A nanobody against ribosomal protein eS24

A leucine on a loop of the target sat at the heart of this site, with helical and strand residues, many of them charged, nearby. The target was small ribosomal subunit protein eS24 from Candidatus Methanollivieraceae, and the binder was a nanobody. All structures and outcomes here were computed, not measured, with each effect judged by comparing predicted interfaces.

Target sequence: MNIEILEKRKNGLLGREEIRFRVEHDGATPKREEVVKKLVSILGAEEKLLILDSLKTGHGKREAMGYAKIYDDEETLKDVERIKEEGKDDVNK

Starting nanobody: QVQLQESGGGLVQPGGSLRLSCAASGRISSRYLMSWFRQAPGKEREFVAVARLSSGRLFYADSVQGRFTVSRDDAKNTVYLQMNSLKPEDTAVYYCAIVYLSRDDALYYYWGQGTQVTVSS

Computed backbone of the complex, before any changes:
């Protein structure tokens, strides 16, 4: 499994870095846990501050496109992610 | 629809202070972020500070940390930006904004009209 960072952008309003990346893999589809561990290694991040937002496999391809977020601290992560979760209840009625 | 009205801008000497106000007309959901941005001539609009309605947590851009303070008066539906130890680099139009973070992790902004802050000798 090989990861290429495509874009890395700081979001000061939300207190996080926003990462777009590509995963290239031979054989089995990579597990999200394995992608997260590789990302934290490449980026020098703490796993507890990283959220893997999406990982989408291409059409029969041996690659996936990913979006991850690295927060400045754990409190910020909990606060921002809670705001997103509150929105789900409004739509799922 | 919420309308935002900024006030309190002006001309001030380096080291001085100003207090900006942003009055909102209408109710603001706890899901929304009330924030301050600024735009200097020839530069892109940049984040300054955020006061989160749901958590009450306050965040600041590194460039203003320790000098600027955000506060709220819920009775007046108003948020303030206290700016201390002002520098010429702080010269900009200051905007109040309501920011919505969607489920798709996208940001949407509703901007006020802006108020000019000029820091000069």
């Amino acid at each position: 499994m090989n990861i290429e960072i495509l874009e890395k952008r700081k979001n000061g309003l939300l207190g996080r870095e926003e990462i777009r990346f590509r995963v290239e893999h031979d054989g089995a589809t990579p597990k999200r846990e394995e992608v997260v561990k590789k990302l934290v290694s490449i980026l020098g991040a703490e796993e507890k501050l990283l959220i893997l937002d999406s990982l989408k496999t291409g059409h029969g391809k041996r690659e996936a496109m990913g979006y991850a977020k690295i927060y400045d601290d754990e409190e910020t992560l909990k606060d921002v992610e809670r705001i997103k979760e509150e929105g789900k209840d409004d739509v799922n009625k | 629809q919420v309308q935002l009205q900024e006030s309190g801008g002006g001309l001030v000497q380096p080291g001085g202070s100003l207090r900006l106000s942003c009055a909102a007309s209408g109710r603001i959901s706890s899901r929304y972020l009330m924030s301050w941005f600024r735009q200097a001539p020839g530069k892109e609009r940049e984040f300054v500070a955020v006061a989160r309605l749901s958590s009450g947590r306050l965040f600041y851009a590194d460039s203003v940390q320790g000098r600027f303070t955000v506060s709220r008066d819920d009775a007046k539906n108003t948020v303030y930006l206290q700016m201390n130890s002002l520098k010429p680099e702080d010269t900009a139009v200051y905007y109040c904004a309501i920011v919505y973070l969607s489920r798709d992790d996208a940001l949407y902004y509703y901007w006020g009209q802006g108020t000019q802050v000029t820091v000069s000798s």

Numbering runs sequentially along each chain, without an antibody scheme. That leucine, target Leu13, lay against binder Phe37, Phe47 and Val99. Every mutation below was in the binder, and each mutant was built from, and compared with, the best design so far.

The first mutant was p.Arg31Tyr + p.Tyr109Arg. Arg31 in CDR1 had rested against target Glu86 and Gly87, while Tyr109 in CDR3 grazed target Leu13. The pair was predicted to bind far more weakly, with no reliable placement. Removing a positive charge near glutamate or adding one near leucine could each have hurt.

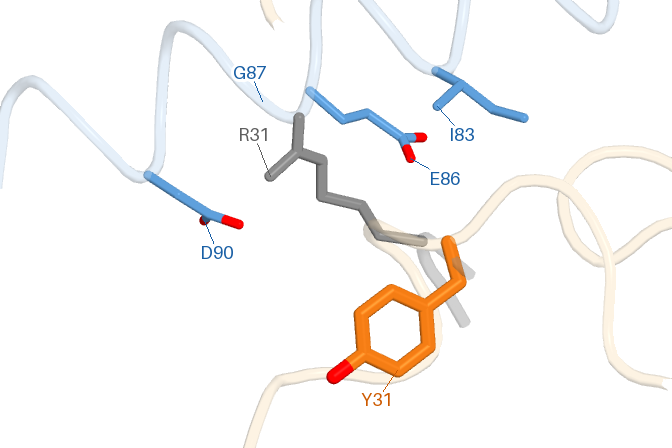
Mutation p.Arg31Tyr near target Glu86 and Gly87, with the old side chain gray, the new one orange and target residues blue. The close-ups each come from a single predicted structure, whose polar contacts are dashed; the discussion ignores those that don't recur across predictions.

In p.Arg103Lys, the original CDR3 arginine had leaned on target Lys88. Predicted binding was essentially unchanged. The lysine only brushed target Lys84, suggesting that the old contact mattered little. The starting design was kept.

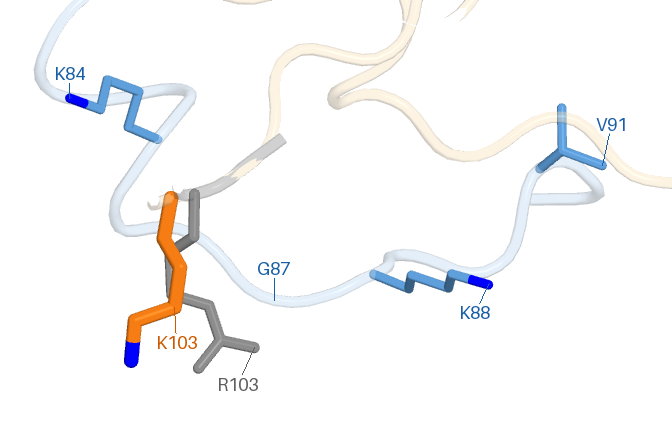
Mutation p.Arg103Lys with target Lys84 and Lys88.

Next, p.Leu107Phe replaced a CDR3 leucine nestled against target Leu14. This mutant was predicted to bind much more weakly and could not be confidently positioned. Phenylalanine is also hydrophobic, so its larger, flatter shape was the likelier problem.

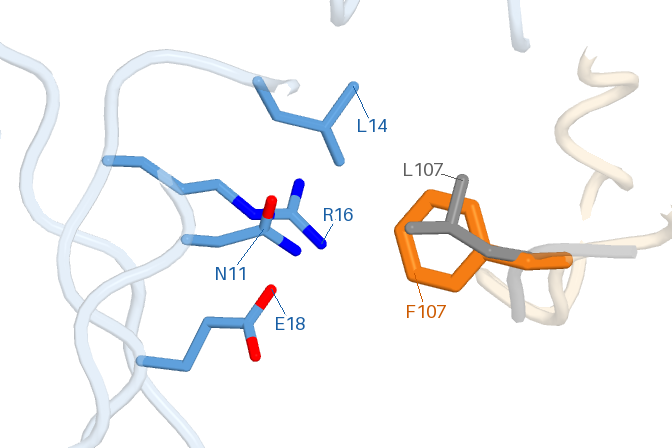
Mutation p.Leu107Phe with target Leu14 and Arg16.

The mutant p.Ser55Glu + p.Leu107Tyr changed that same leucine and a CDR2 serine hydrogen-bonded to target Asp79. Far weaker binding was predicted, again without a dependable arrangement. Glutamate might have repelled Asp79, although the preceding mutant suggested that a ring at 107 could suffice.

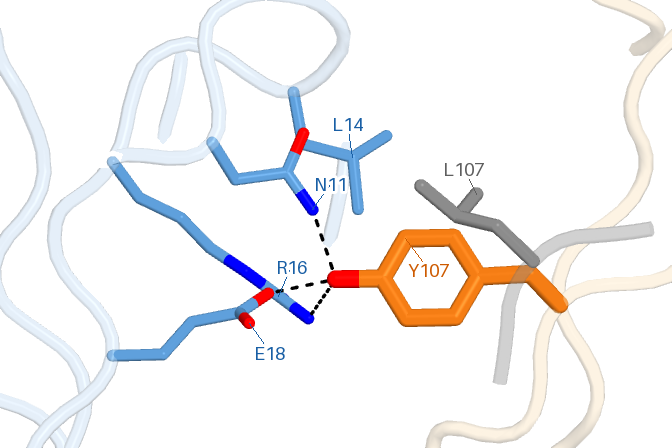
Mutation p.Leu107Tyr with target Leu14 and Arg16.

Both mutations in p.Val50Ile + p.Phe59Tyr lay in CDR2, where Val50 skimmed target Leu13 and Phe59 sat against target Thr76. Together they were predicted to bind far more weakly, leaving the docking uncertain. An added methyl or hydroxyl may have crowded a close fit, but their effects were not separated.

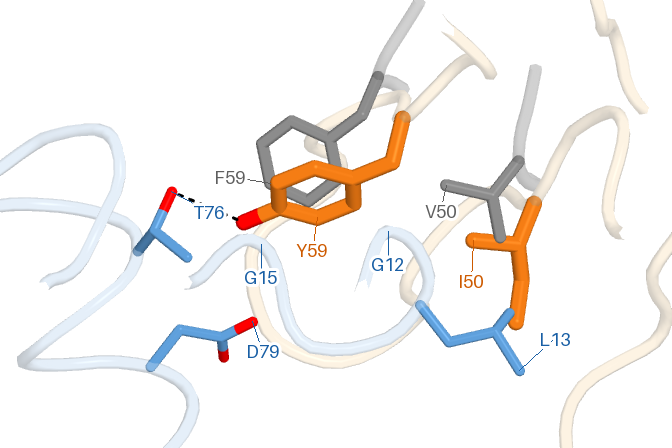
Mutations p.Val50Ile and p.Phe59Tyr with target Leu13 and Thr76.

Then came p.Arg52Phe + p.Tyr109Phe. Arg52 in CDR2 had hydrogen-bonded to the target's Leu13 backbone and formed a salt bridge with its Asp79, while Tyr109 lightly touched Leu13. This mutant was predicted to bind more tightly and became the best design so far. Phe52 lay against target Asp79, Val80 and Ile83, and Phe109 settled onto Leu13. Binder Arg57 now bridged to Asp79, and binder Arg31 to target Asp90. Covering nonpolar surface while keeping a partner for Asp79 plausibly helped, though neither mutation was tested alone.

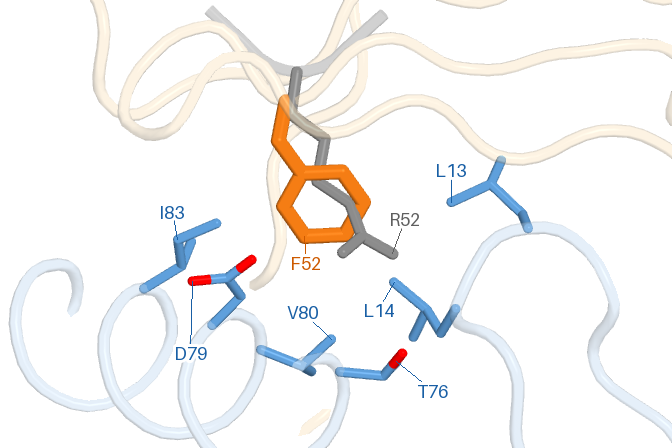
Mutation p.Arg52Phe with target Leu13, Asp79, Val80 and Ile83.

With both phenylalanines carried forward, p.Ser35Trp enlarged a CDR1 serine that just reached target Leu13. The mutant was predicted to bind much more weakly. Tryptophan did press against Leu13, but binder Val50 lost its contact there, and binder Phe47 lost target Gly12. The bulky ring probably disturbed the existing fit.

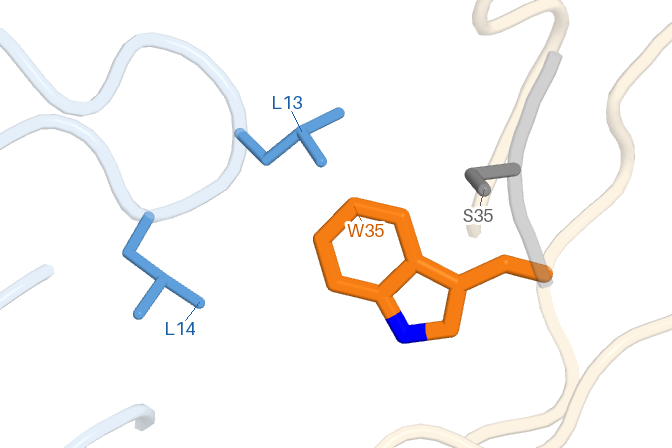
Mutation p.Ser35Trp with target Leu13 and Leu14.

The mutation p.Ser55Ala removed the hydroxyl that bonded to target Asp79. Predicted binding stayed about level. Alanine still touched Asp79, while elsewhere binder Tyr100 gained a hydrogen bond to the target's Lys88 backbone and binder Arg31 lost Asp90. The serine's bond appeared dispensable, but the best design so far retained it.

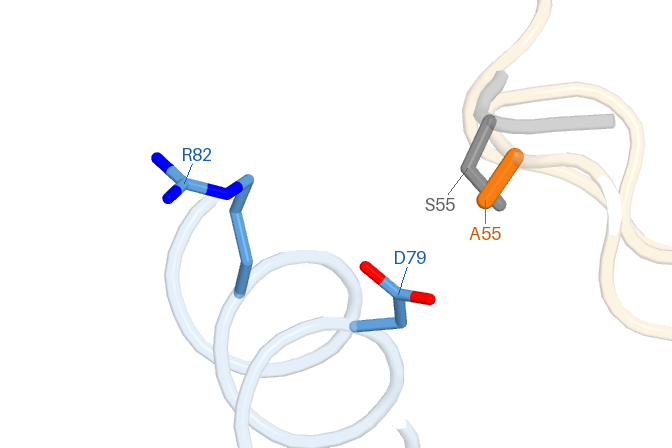
Mutation p.Ser55Ala with target Asp79 and Arg82.

In CDR3, p.Tyr100Arg replaced a ring in glancing contact with target Gly87 and Val91. It made no clear difference to predicted binding and was not adopted. The arginine just reached target Asp90, while binder Arg31 lost its salt bridge there, so the extra charge seemed to add little.

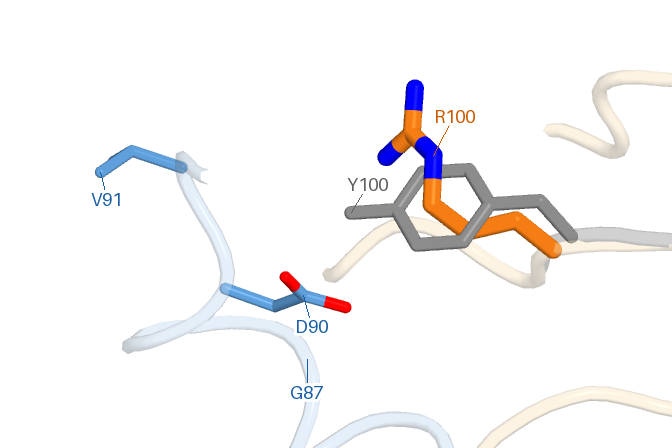
Mutation p.Tyr100Arg with target Gly87, Asp90 and Val91.

The mutant p.Tyr100Phe + p.Phe109Asn altered that tyrosine and the phenylalanine resting on target Leu13. It was predicted to bind more weakly. Phe100 lay against target Gly87, Lys88 and Val91, but Asn109 made no lasting contact. Uncovering Leu13 may have outweighed the new packing.

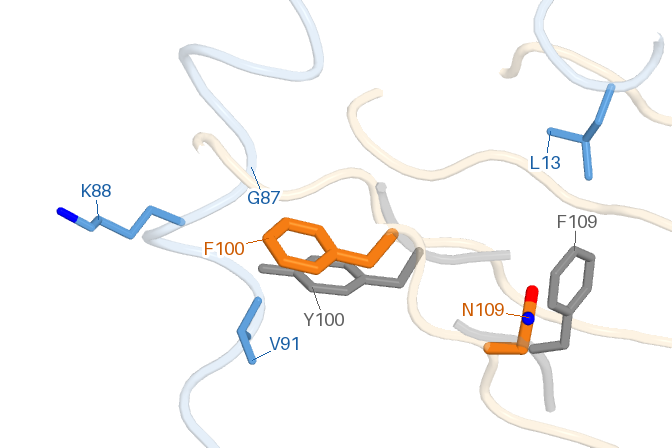
Mutations p.Tyr100Phe and p.Phe109Asn with target Leu13, Gly87, Lys88 and Val91.

With p.Ser35Leu, the serine at the edge of target Leu13 became a branched hydrocarbon. Binding was predicted to be far weaker, and no trustworthy complex emerged. As with tryptophan, there was probably too little room.

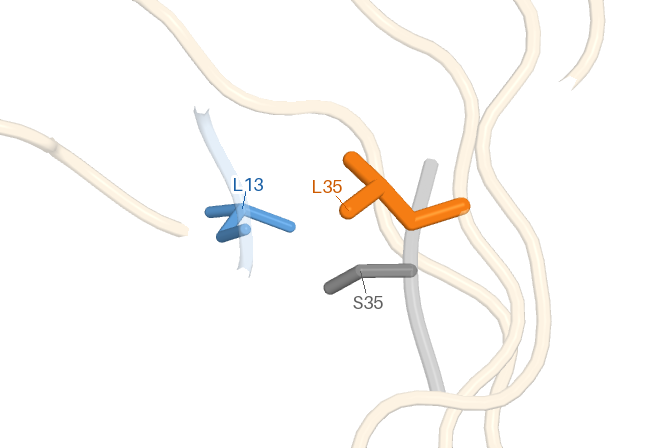
Mutation p.Ser35Leu with target Leu13.

The mutant p.Ser35Val + p.Asp105Tyr changed the same serine and a CDR3 aspartate. Asp105 had formed salt bridges with target Arg16, Lys69 and Lys84 and a hydrogen bond with target Tyr67, despite the nearby acidic target residues Glu18, Asp53 and Glu81. The pair was predicted to bind much more weakly, with no settled placement. Crowding at 35, lost charge at 105, or both could explain this.

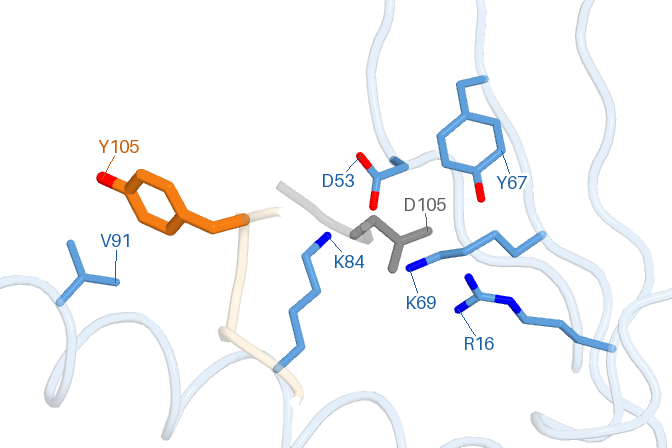
Mutation p.Asp105Tyr, laid onto the earlier design's pose, with target Arg16, Tyr67, Lys69 and Lys84.

Also in CDR3, p.Val99Ile + p.Leu101Ser changed a valine that now only grazed target Leu13 and a leucine lying against target Lys84. Much weaker binding was predicted, and the orientation was unresolved. Isoleucine may have been too large, or serine too small and polar to cover the lysine's hydrocarbon stem.

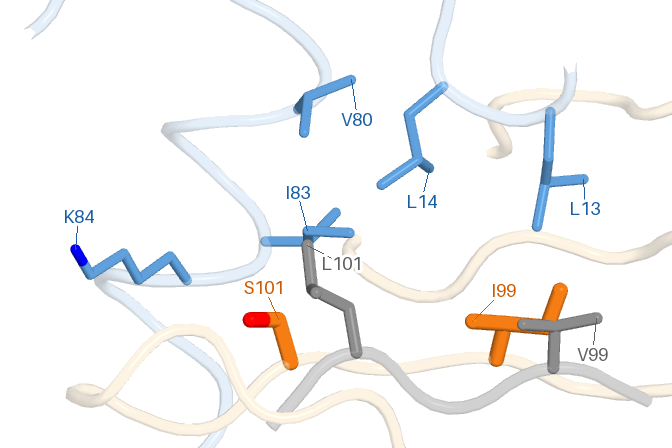
Mutations p.Val99Ile and p.Leu101Ser with target Leu13, Ile83 and Lys84.

In p.Leu101Thr + p.Asp105Ser, both original residues had contacted target Lys84, the aspartate as part of its charged network. This mutant was predicted to bind far more weakly and had no convincing pose. Small hydroxyl side chains probably could not replace the leucine's packing, the aspartate's charge, or both.

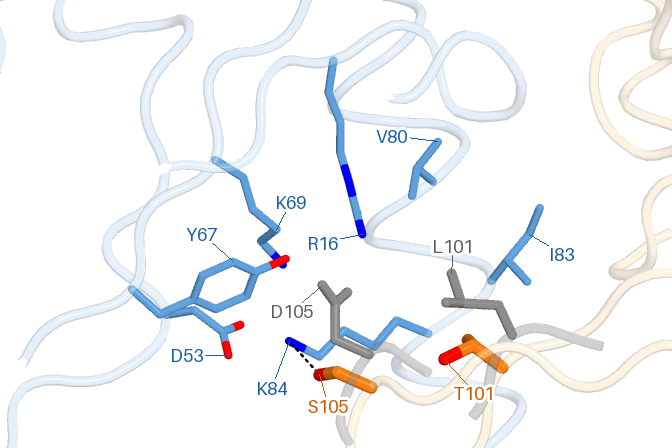
Mutations p.Leu101Thr and p.Asp105Ser with target Arg16, Lys69 and Lys84.

The mutant p.Arg57Asn + p.Leu101Asn changed that leucine along with a CDR2 arginine that bridged to target Asp73, Glu75 and Asp79 and hydrogen-bonded to target Thr76. It was predicted to bind much more weakly. Asn57 touched Glu75 and hydrogen-bonded to Asp79, and Asn101 still met target Lys84, but the arginine's salt bridges were gone. Lost charge pairing was a plausible cause, though a polar residue at 101 may have contributed.

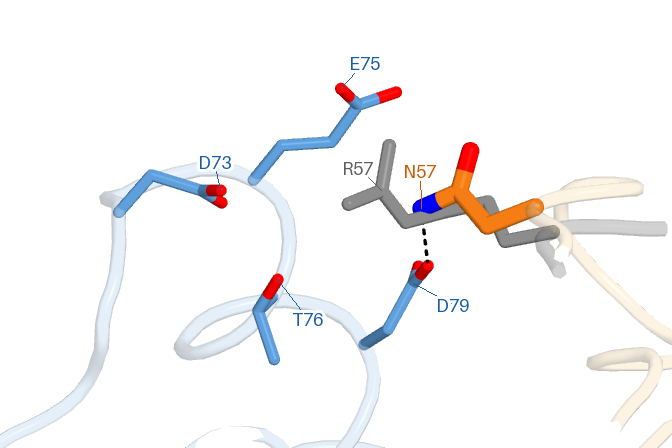
Mutation p.Arg57Asn with target Asp73, Glu75, Thr76 and Asp79.

On its own, p.Asp105Thr removed the carboxylate held among target Arg16, Lys69 and Lys84. Predicted binding was far weaker, with no reliable docking. This isolated position 105 and, like the tyrosine and serine mutants, was consistent with a need for negative charge there.

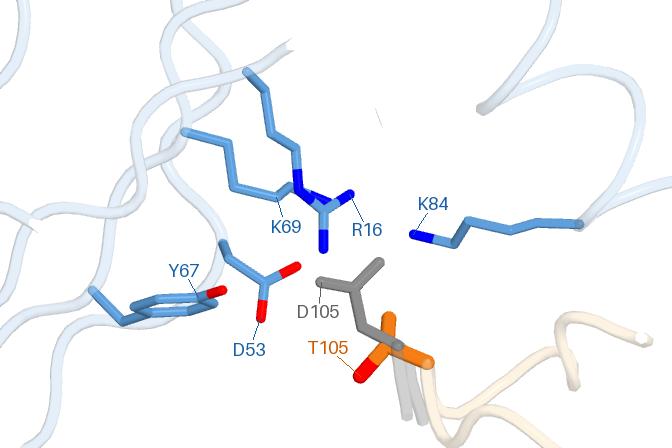
Mutation p.Asp105Thr with target Arg16, Tyr67, Lys69 and Lys84.

The mutation p.Val99Trp replaced the valine bordering target Leu13. The mutant was predicted to bind much more weakly and could not be placed with confidence. Extra bulk was the likely cause, which would also fit the earlier isoleucine mutant.

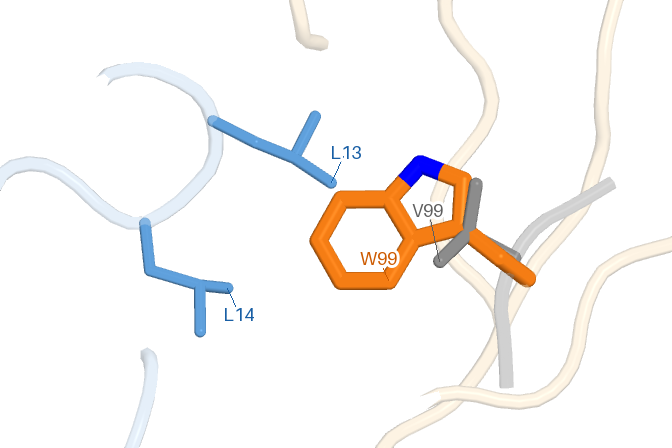
Mutation p.Val99Trp with target Leu13 and Leu14.

In CDR2, p.Gly56Arg changed a glycine that had no consistent contact with the target. This mutant was predicted to bind more tightly and was kept. Arg56 made no lasting contact either, but binder Arg57 gained packing against target Thr76, and binder Phe59 against target Leu14 and Gly15. The loop may have shifted, or benefited from positive charge facing an acidic region; the arginine's own contacts did not explain the gain.

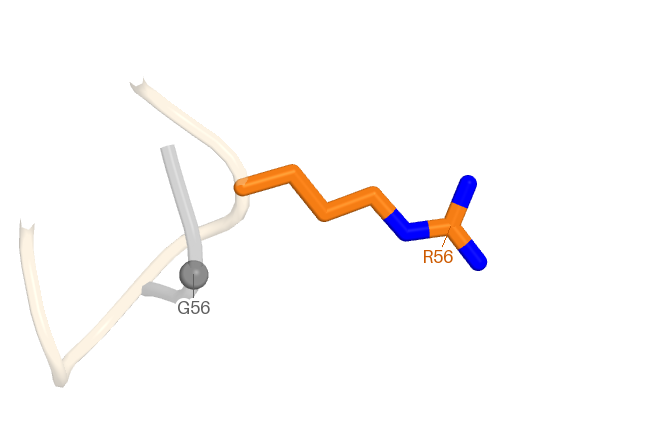
Mutation p.Gly56Arg, with no target residue close enough to be drawn.

The overall best design carried p.Arg52Phe + p.Gly56Arg + p.Tyr109Phe. It was predicted to bind far more tightly than the starting nanobody, with moderate confidence in its modelled interface.

Final nanobody: QVQLQESGGGLVQPGGSLRLSCAASGRISSRYLMSWFRQAPGKEREFVAVAFLSSRRLFYADSVQGRFTVSRDDAKNTVYLQMNSLKPEDTAVYYCAIVYLSRDDALYFYWGQGTQVTVSS

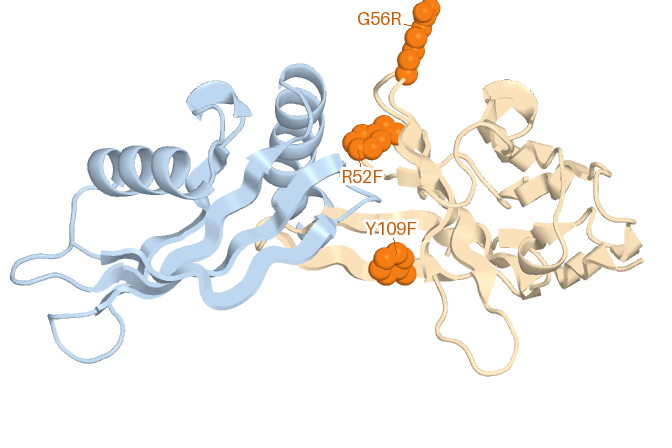
The final complex, with the target pale blue, the binder pale orange and side chains that differ from the start as orange spheres.

The predictions favored a snug hydrophobic surround for target Leu13 and Leu14, supplied by binder Phe37, Phe47, Val50, Phe59, Val99, Leu107 and Phe109. Along the target's helical surface, they favored binder Phe52 against Val80 and Ile83, and binder Leu101 against Ile83 and Lys84, although positions 52, 101 and 109 were only changed in combinations.

They also favored matched charges: binder Asp105 among target Arg16, Lys69 and Lys84, and, less certainly, binder Arg57 facing target Asp73 and Asp79. Arginine at binder position 56 appeared to help indirectly, while positions 55, 100 and 103 tolerated the single substitutions tried. The changes to avoid, by these predictions, were added bulk at binder positions 35, 99 and 107, loss of the negative charge at 105, and probably polar replacements at 101 and 109.